User: The target is a thioesterase from Priestia koreensis: MKHLTSITTRLQETDALGHINNISYFIYFEEARIDFFKTLGFADSASNWHYILASTQCNFRGQTYFDERITVETTVKNIGNTSMNLHHVIRREKTGEVLADGQAIVVYFNFIHQKSERIPEGLRQMLARYDYEDEPLEKGV

The starting nanobody, numbered sequentially, is: DVQLQASGGGSVQAGGSLRLSCVASQNITSFFSMGWYRQVPGSQRERVALIFEKTGIYAGSVEGRFTISRDNAKNSIYLQMNNLKPEDSAVYYCRAASRRIYWGQGTQVTVSS

Here is the predicted structure of the unmutated complex.
Amino acid sequence: MKHLTSITTRLQETDALGHINNISYFIYFEEARIDFFKTLGFADSASNWHYILASTQCNFRGQTYFDERITVETTVKNIGNTSMNLHHVIRREKTGEVLADGQAIVVYFNFIHQKSERIPEGLRQMLARYDYEDEPLEKGV
Amino acid sequence: DVQLQASGGGSVQAGGSLRLSCVASQNITSFFSMGWYRQVPGSQRERVALIFEKTGIYAGSVEGRFTISRDNAKNSIYLQMNNLKPEDSAVYYCRAASRRIYWGQGTQVTVSS
């Protein structure tokens, strides 16, 4: 299944031409990851933070504007011992148009001991329910 | 709408036991997960235990002392709290997660030394 996070874009995220700045899509990915782990019970507050971002990338496919509704989809591509590869898709809520897609490598992390840790078995089982299913990139152009 | 009814709180001496119950207004198999959170005044809610299918997930501070369980026939989850300590004193909240997160009303647990 997919985790869905709804966002209304903000004026501060636009460039001088009124388009959402490309860097802002990384902010939307981050909001979606926080919402995702909050749902799982592993990001309930700043004091209960169990992961770090190791890398992320974004493909920019469409423009959006401030005060628009978008939906960020989150799925899990891979689950390693201490890390996971998340996949994000941003869609315009009204039309379903893909605006951006990308991925994030996230590491389960113990901030008290300052090291990565094995993903707990229960969290691993939860993550497995959000399986990424790769669809053909081109559908009859 | 989803309703969660938490009960079983009370006052106990340190080393004592309590069992919390949470009854849902709908079939609990429709939730992704359920669990227990606790809050002391002036702090944010903290995760105590979650249950996902048959697997319990515990905060380090309660592991080995607390046990979460579910009974699908009764639409209920339970938290068995053993060897209670004064630092376990808090308001305990039942939580269910699906597309949305639902909270029950709190039940007070007070552990005196």

Reply: Every structure here is computed, and every verdict on binding is a prediction from those models, not a measurement.

User: The binder's T55, in CDR2, hydrogen-bonds to target Q125, and its A97, in CDR3, grazes target T39. Do T55K and A97N improve recognition?

Reply: No, predicted recognition is far worse. No reliable binding pose emerges. Both side chains grow and may be hard to accommodate, but either could be responsible.

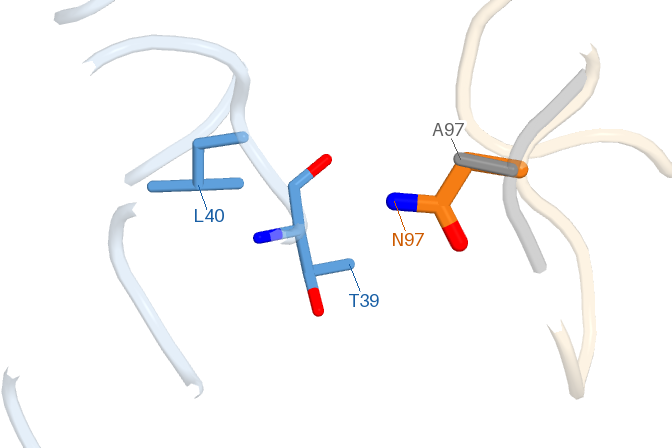
A97N overlaid on the earlier pose near T39 and L40, with the old side chain gray, the new orange and target residues blue. These views use one predicted model apiece and draw its polar contacts as dashes; the text counts only contacts that most of the models share.

User: S33, in CDR1, brushes target M126, while I57, in CDR2, rests on target G122 and M126. Would S33Y with I57F be a step backward?

Reply: Yes, modelled binding worsens sharply. The complex has no convincing arrangement, perhaps because one or both rings crowd the interface.

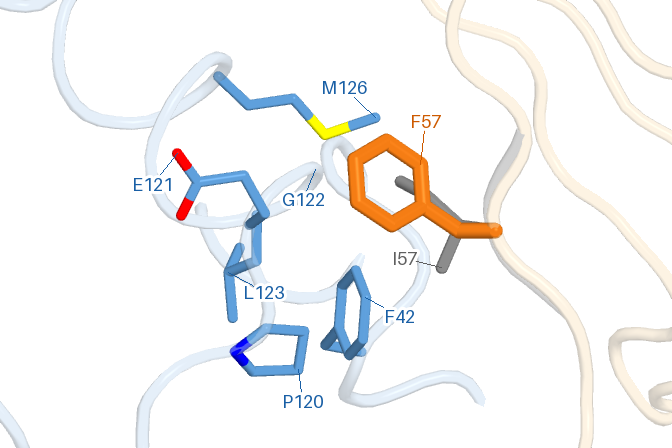
I57F overlaid on the earlier pose near target F42, G122 and M126.

User: T55I replaces the threonine bonded to target Q125, and I101M the CDR3 isoleucine against target K38. Is this variant a stronger binder?

Reply: No, it is predicted to be much weaker. Its pose is uncertain, so contacts cannot show which change hurts. The starting design stays ahead.

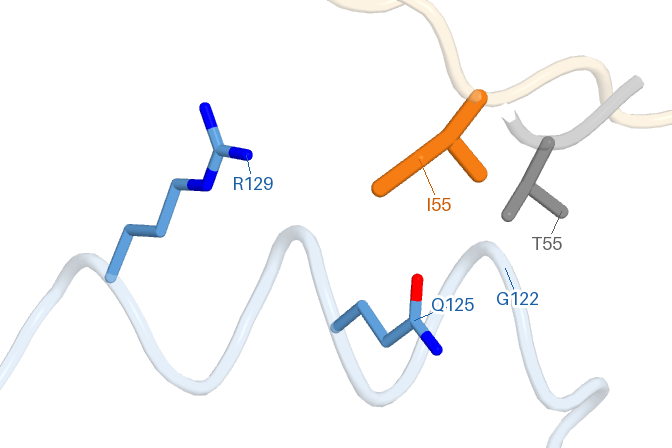
T55I beside target G122, Q125 and R129.

User: F32, in CDR1, lies against target M1, L40, M126, R129 and Y130. Does F32L undermine what the binder does well?

Reply: No, the prediction improves, making this the current lead. L32 keeps only M126, but the binder's T55 now reaches target G122, and its I57 reaches target F42. Removing the ring may let CDR2 settle closer.

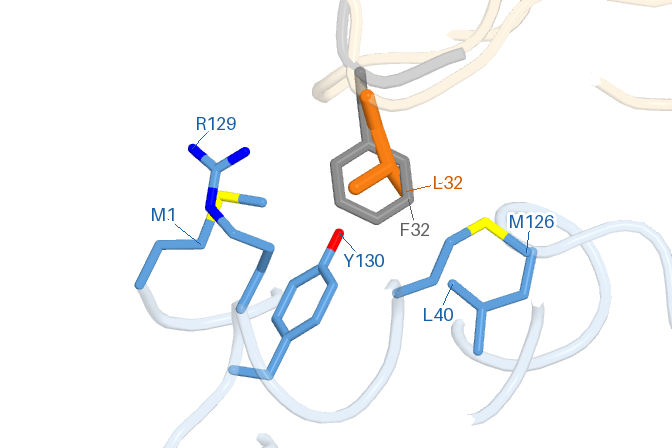
F32L among target M1, L40, M126, R129 and Y130.

User: T55 now touches target G122 and bonds to Q125, while I57 meets target F42 and G122. Do T55L and I57V improve recognition?

Reply: Yes, computed recognition improves, and both carry forward. L55 gives up the hydrogen bond and lies along target E121, G122 and Q125, while V57 meets target F42 and P120. The binder's F52 leaves target Q125 and R129 and gains F42, and its L50 gains target G41. Better nonpolar fit probably helps, though the credit cannot be divided.

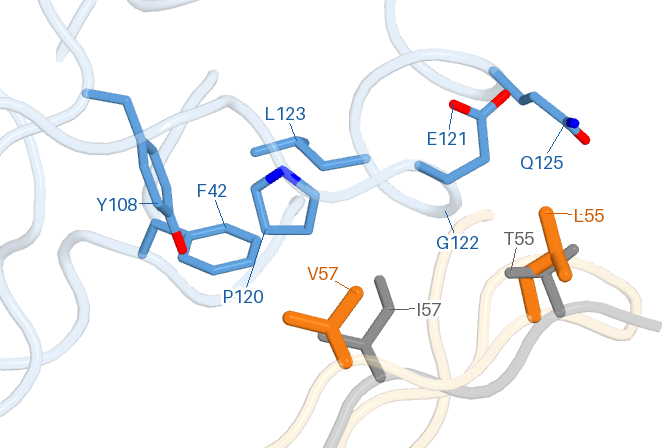
T55L and I57V beside target F42, P120, E121, G122 and Q125.

User: A97 now sits against target T39. Would A97G be a step backward?

Reply: Yes, predicted binding worsens, so alanine stays. Glycine hardly reaches T39, and the binder's I101 loses target K38, although its S33 gains contacts with target T39 and L40. The methyl group probably fills a small gap and steadies CDR3.

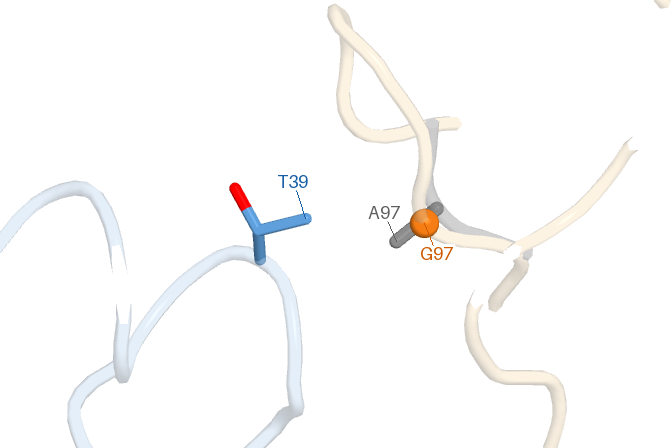
A97G beside target T39.

User: L32 touches target M1, while K54, in CDR2, has no lasting target contact. Is the L32V, K54E variant a stronger binder?

Reply: Yes, it is predicted to be stronger and becomes the current lead. V32 only skims target T39, M126 and Y130, and E54 makes no lasting contact either. However, the binder's S33 now nestles against target L40 and hydrogen-bonds to its backbone. A smaller neighbor may allow this, though the charge reversal could also contribute.

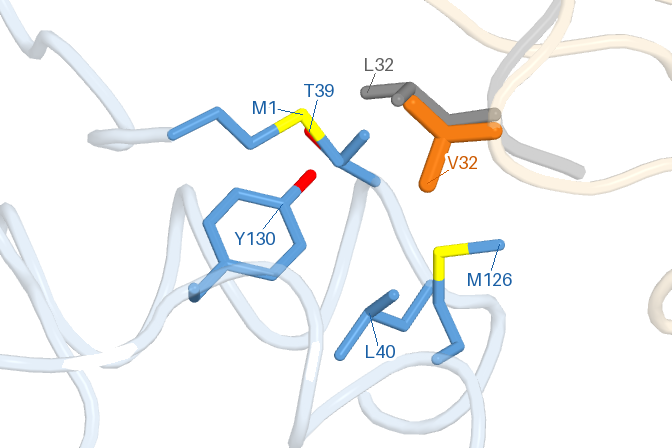
L32V near target M1, T39, L40, M126 and Y130.

User: L55 covers target E121, G122 and Q125, and S98, in CDR3, grazes target T39. Do L55Y and S98N undermine the current lead?

Reply: No, the design keeps pace in the predictions, but neither change is kept. Both residues make the same contacts as before, suggesting that position 55 has room for a ring but little use for its extra surface.

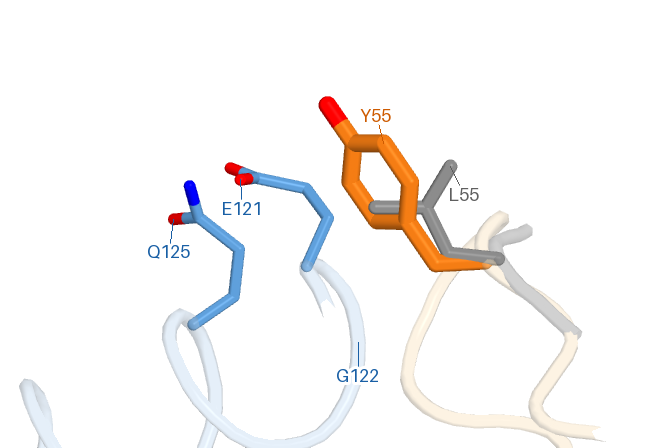
L55Y beside target E121, G122 and Q125.

User: L50, in CDR2, rests on target G41 and F42, and S98 lightly touches target T39. Do L50E and S98H improve recognition?

Reply: No, modelled recognition falls steeply. No dependable pose is found. Burying a charge against phenylalanine is a plausible cost, though histidine's part is unknown.

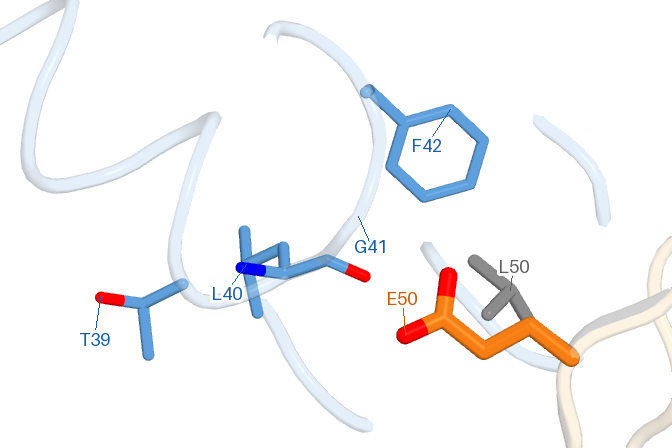
L50E overlaid on the earlier pose near target G41 and F42.

User: Would L50F alone, replacing that leucine on target G41 and F42, be a step backward?

Reply: Yes, a large one in the predictions. The binder finds no settled placement. Being nonpolar seems insufficient here, and a rigid ring probably does not fit against this target loop.

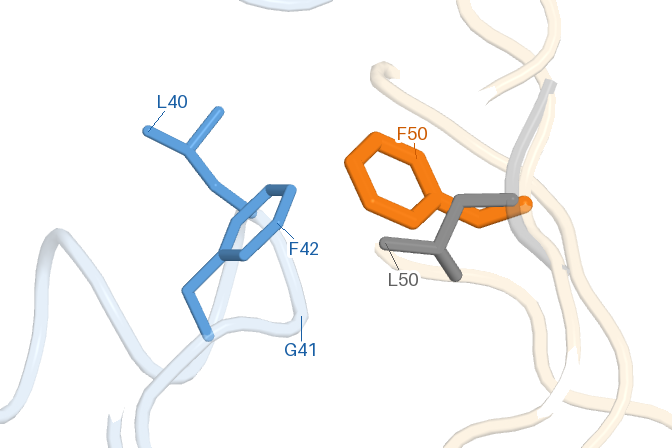
L50F overlaid on the earlier pose near target L40, G41 and F42.

User: F52, in CDR2, contacts target L40, F42, G122, L123 and M126. Is the F52L variant a stronger binder?

Reply: No, it is expected to be far weaker. The modelled pose becomes unreliable. Phenylalanine probably anchors the binder in this hydrophobic patch, which leucine cannot fill as well.

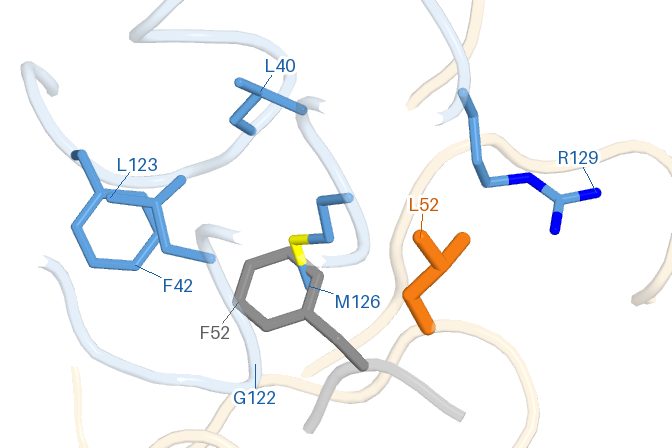
F52L among target L40, F42, G122, L123 and M126.

User: L55 lies along target E121, G122 and Q125, and V57 against target F42, P120 and G122. Do L55R and V57L undermine the current lead?

Reply: Yes, severely, according to the model. No credible pose remains. Arginine brings a charge and leucine may overfill valine's space, but their effects cannot be separated.

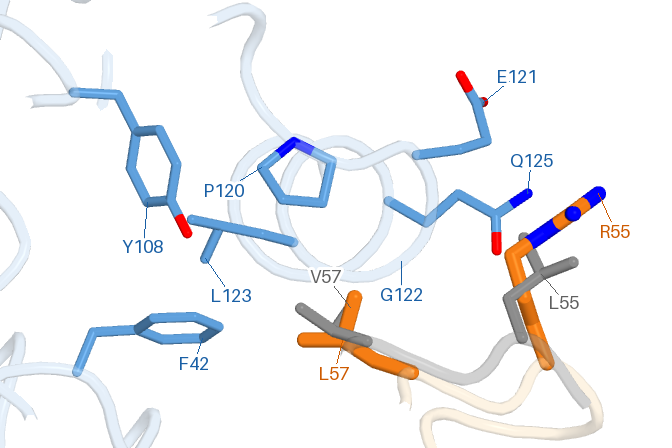
L55R and V57L near target F42, P120, E121, G122 and Q125.

User: Returning to L55 on target E121, G122 and Q125, and S98 at the edge of target T39, do L55F and S98E improve recognition?

Reply: No, predicted recognition is about the same, and the current lead stands. The contacts persist. Position 55 again accepts a ring, while 98 probably touches too lightly for its charge to matter.

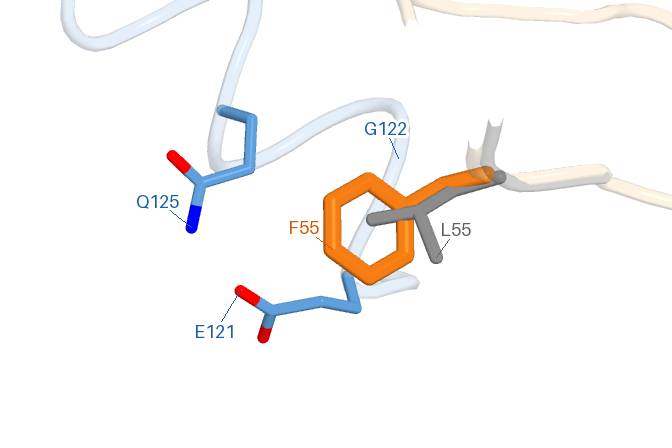
L55F beside target E121, G122 and Q125.

User: R95, in CDR3, bonds to the backbone of target K38 and forms a salt bridge with target D44. Would R95T be a step backward alongside L55H, which replaces the leucine on target E121, G122 and Q125?

Reply: Yes, computed binding is far worse. The pose shifts, T95 has no stable contact, and H55 only brushes Q125. The binder's S33 and Y37 lose their backbone bonds to target L40 and G41, although its V32 gains target M1, R129 and Y130. Losing arginine's polar links is a likely cause, but histidine may share the blame.

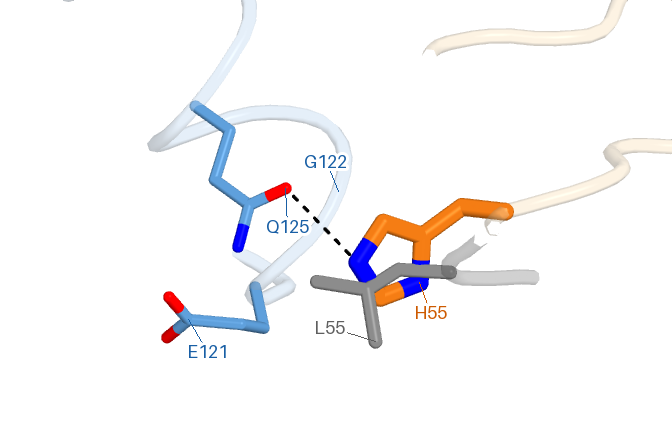
L55H beside target E121, G122 and Q125.

User: S33 touches target L40 and bonds to its backbone. Is the S33Y variant a stronger binder?

Reply: No, it is predicted to be much weaker. Tyrosine alone is enough to leave the pose unresolved, probably because it is too bulky where serine approaches the backbone. It may explain the earlier result with I57F too.

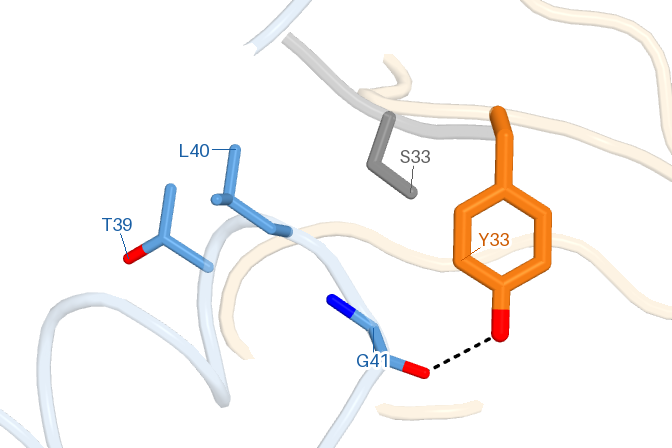
S33Y beside target T39, L40 and G41.

User: Does L50M, replacing the leucine on target G41 and F42, undermine the current lead?

Reply: No, modelled binding keeps pace, and leucine stays. M50 retains G41 but not F42, and the binder's S33 moves its backbone bond from target L40 to T39. A flexible nonpolar chain apparently fits where a ring does not.

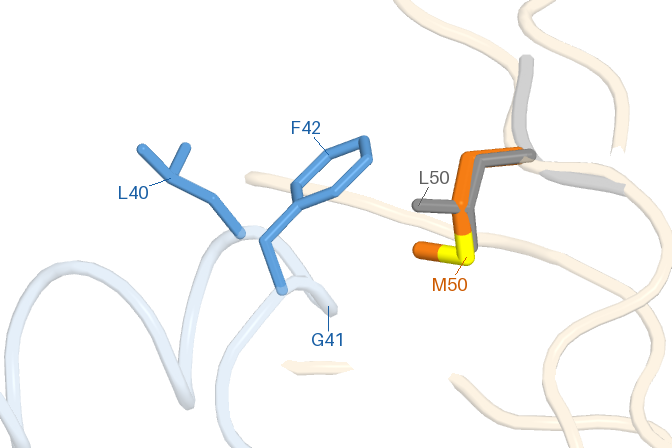
L50M beside target L40, G41 and F42.

User: Which design is best overall?

Reply: The one carrying F32V, K54E, T55L and I57V, which has a confidently modelled interface and is predicted to bind far better than the start: DVQLQASGGGSVQAGGSLRLSCVASQNITSFVSMGWYRQVPGSQRERVALIFEELGVYAGSVEGRFTISRDNAKNSIYLQMNNLKPEDSAVYYCRAASRRIYWGQGTQVTVSS

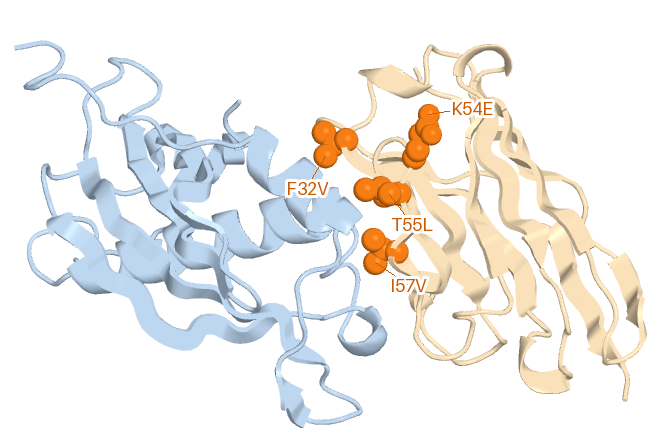
The final complex, with the target pale blue, the binder pale orange and changed side chains as orange spheres.

User: What does this target want from a binder?

Reply: The predictions favor a closely fitted hydrophobic center. The binder's F52 supplies a ring for target L40, F42, L123 and M126, flanked by leucine or methionine at 50 and compact valine at 57. Leucine at 55 covers the helix at target E121 to Q125, where phenylalanine or tyrosine also seems acceptable.

Nearby, they favor modest size: valine at binder position 32, serine at 33 for the target's backbone, and alanine at 97 against target T39. Position 98 appears permissive.

Polar links surround this center. The binder's R95 holds target K38 and D44, and its E53 pairs with target R129. Its framework residues Y37 and R47 bond to the target's backbone at G41, with Y37 also reaching D44 and R47 reaching N48 and H50. None of these is tested alone.

The predictions most clearly disfavor tyrosine at binder position 33, phenylalanine at 50, leucine at 52 and glycine at 97. Paired changes also suggest caution with a charge at 50, a positive charge at 55, extra bulk at 57 and removing R95.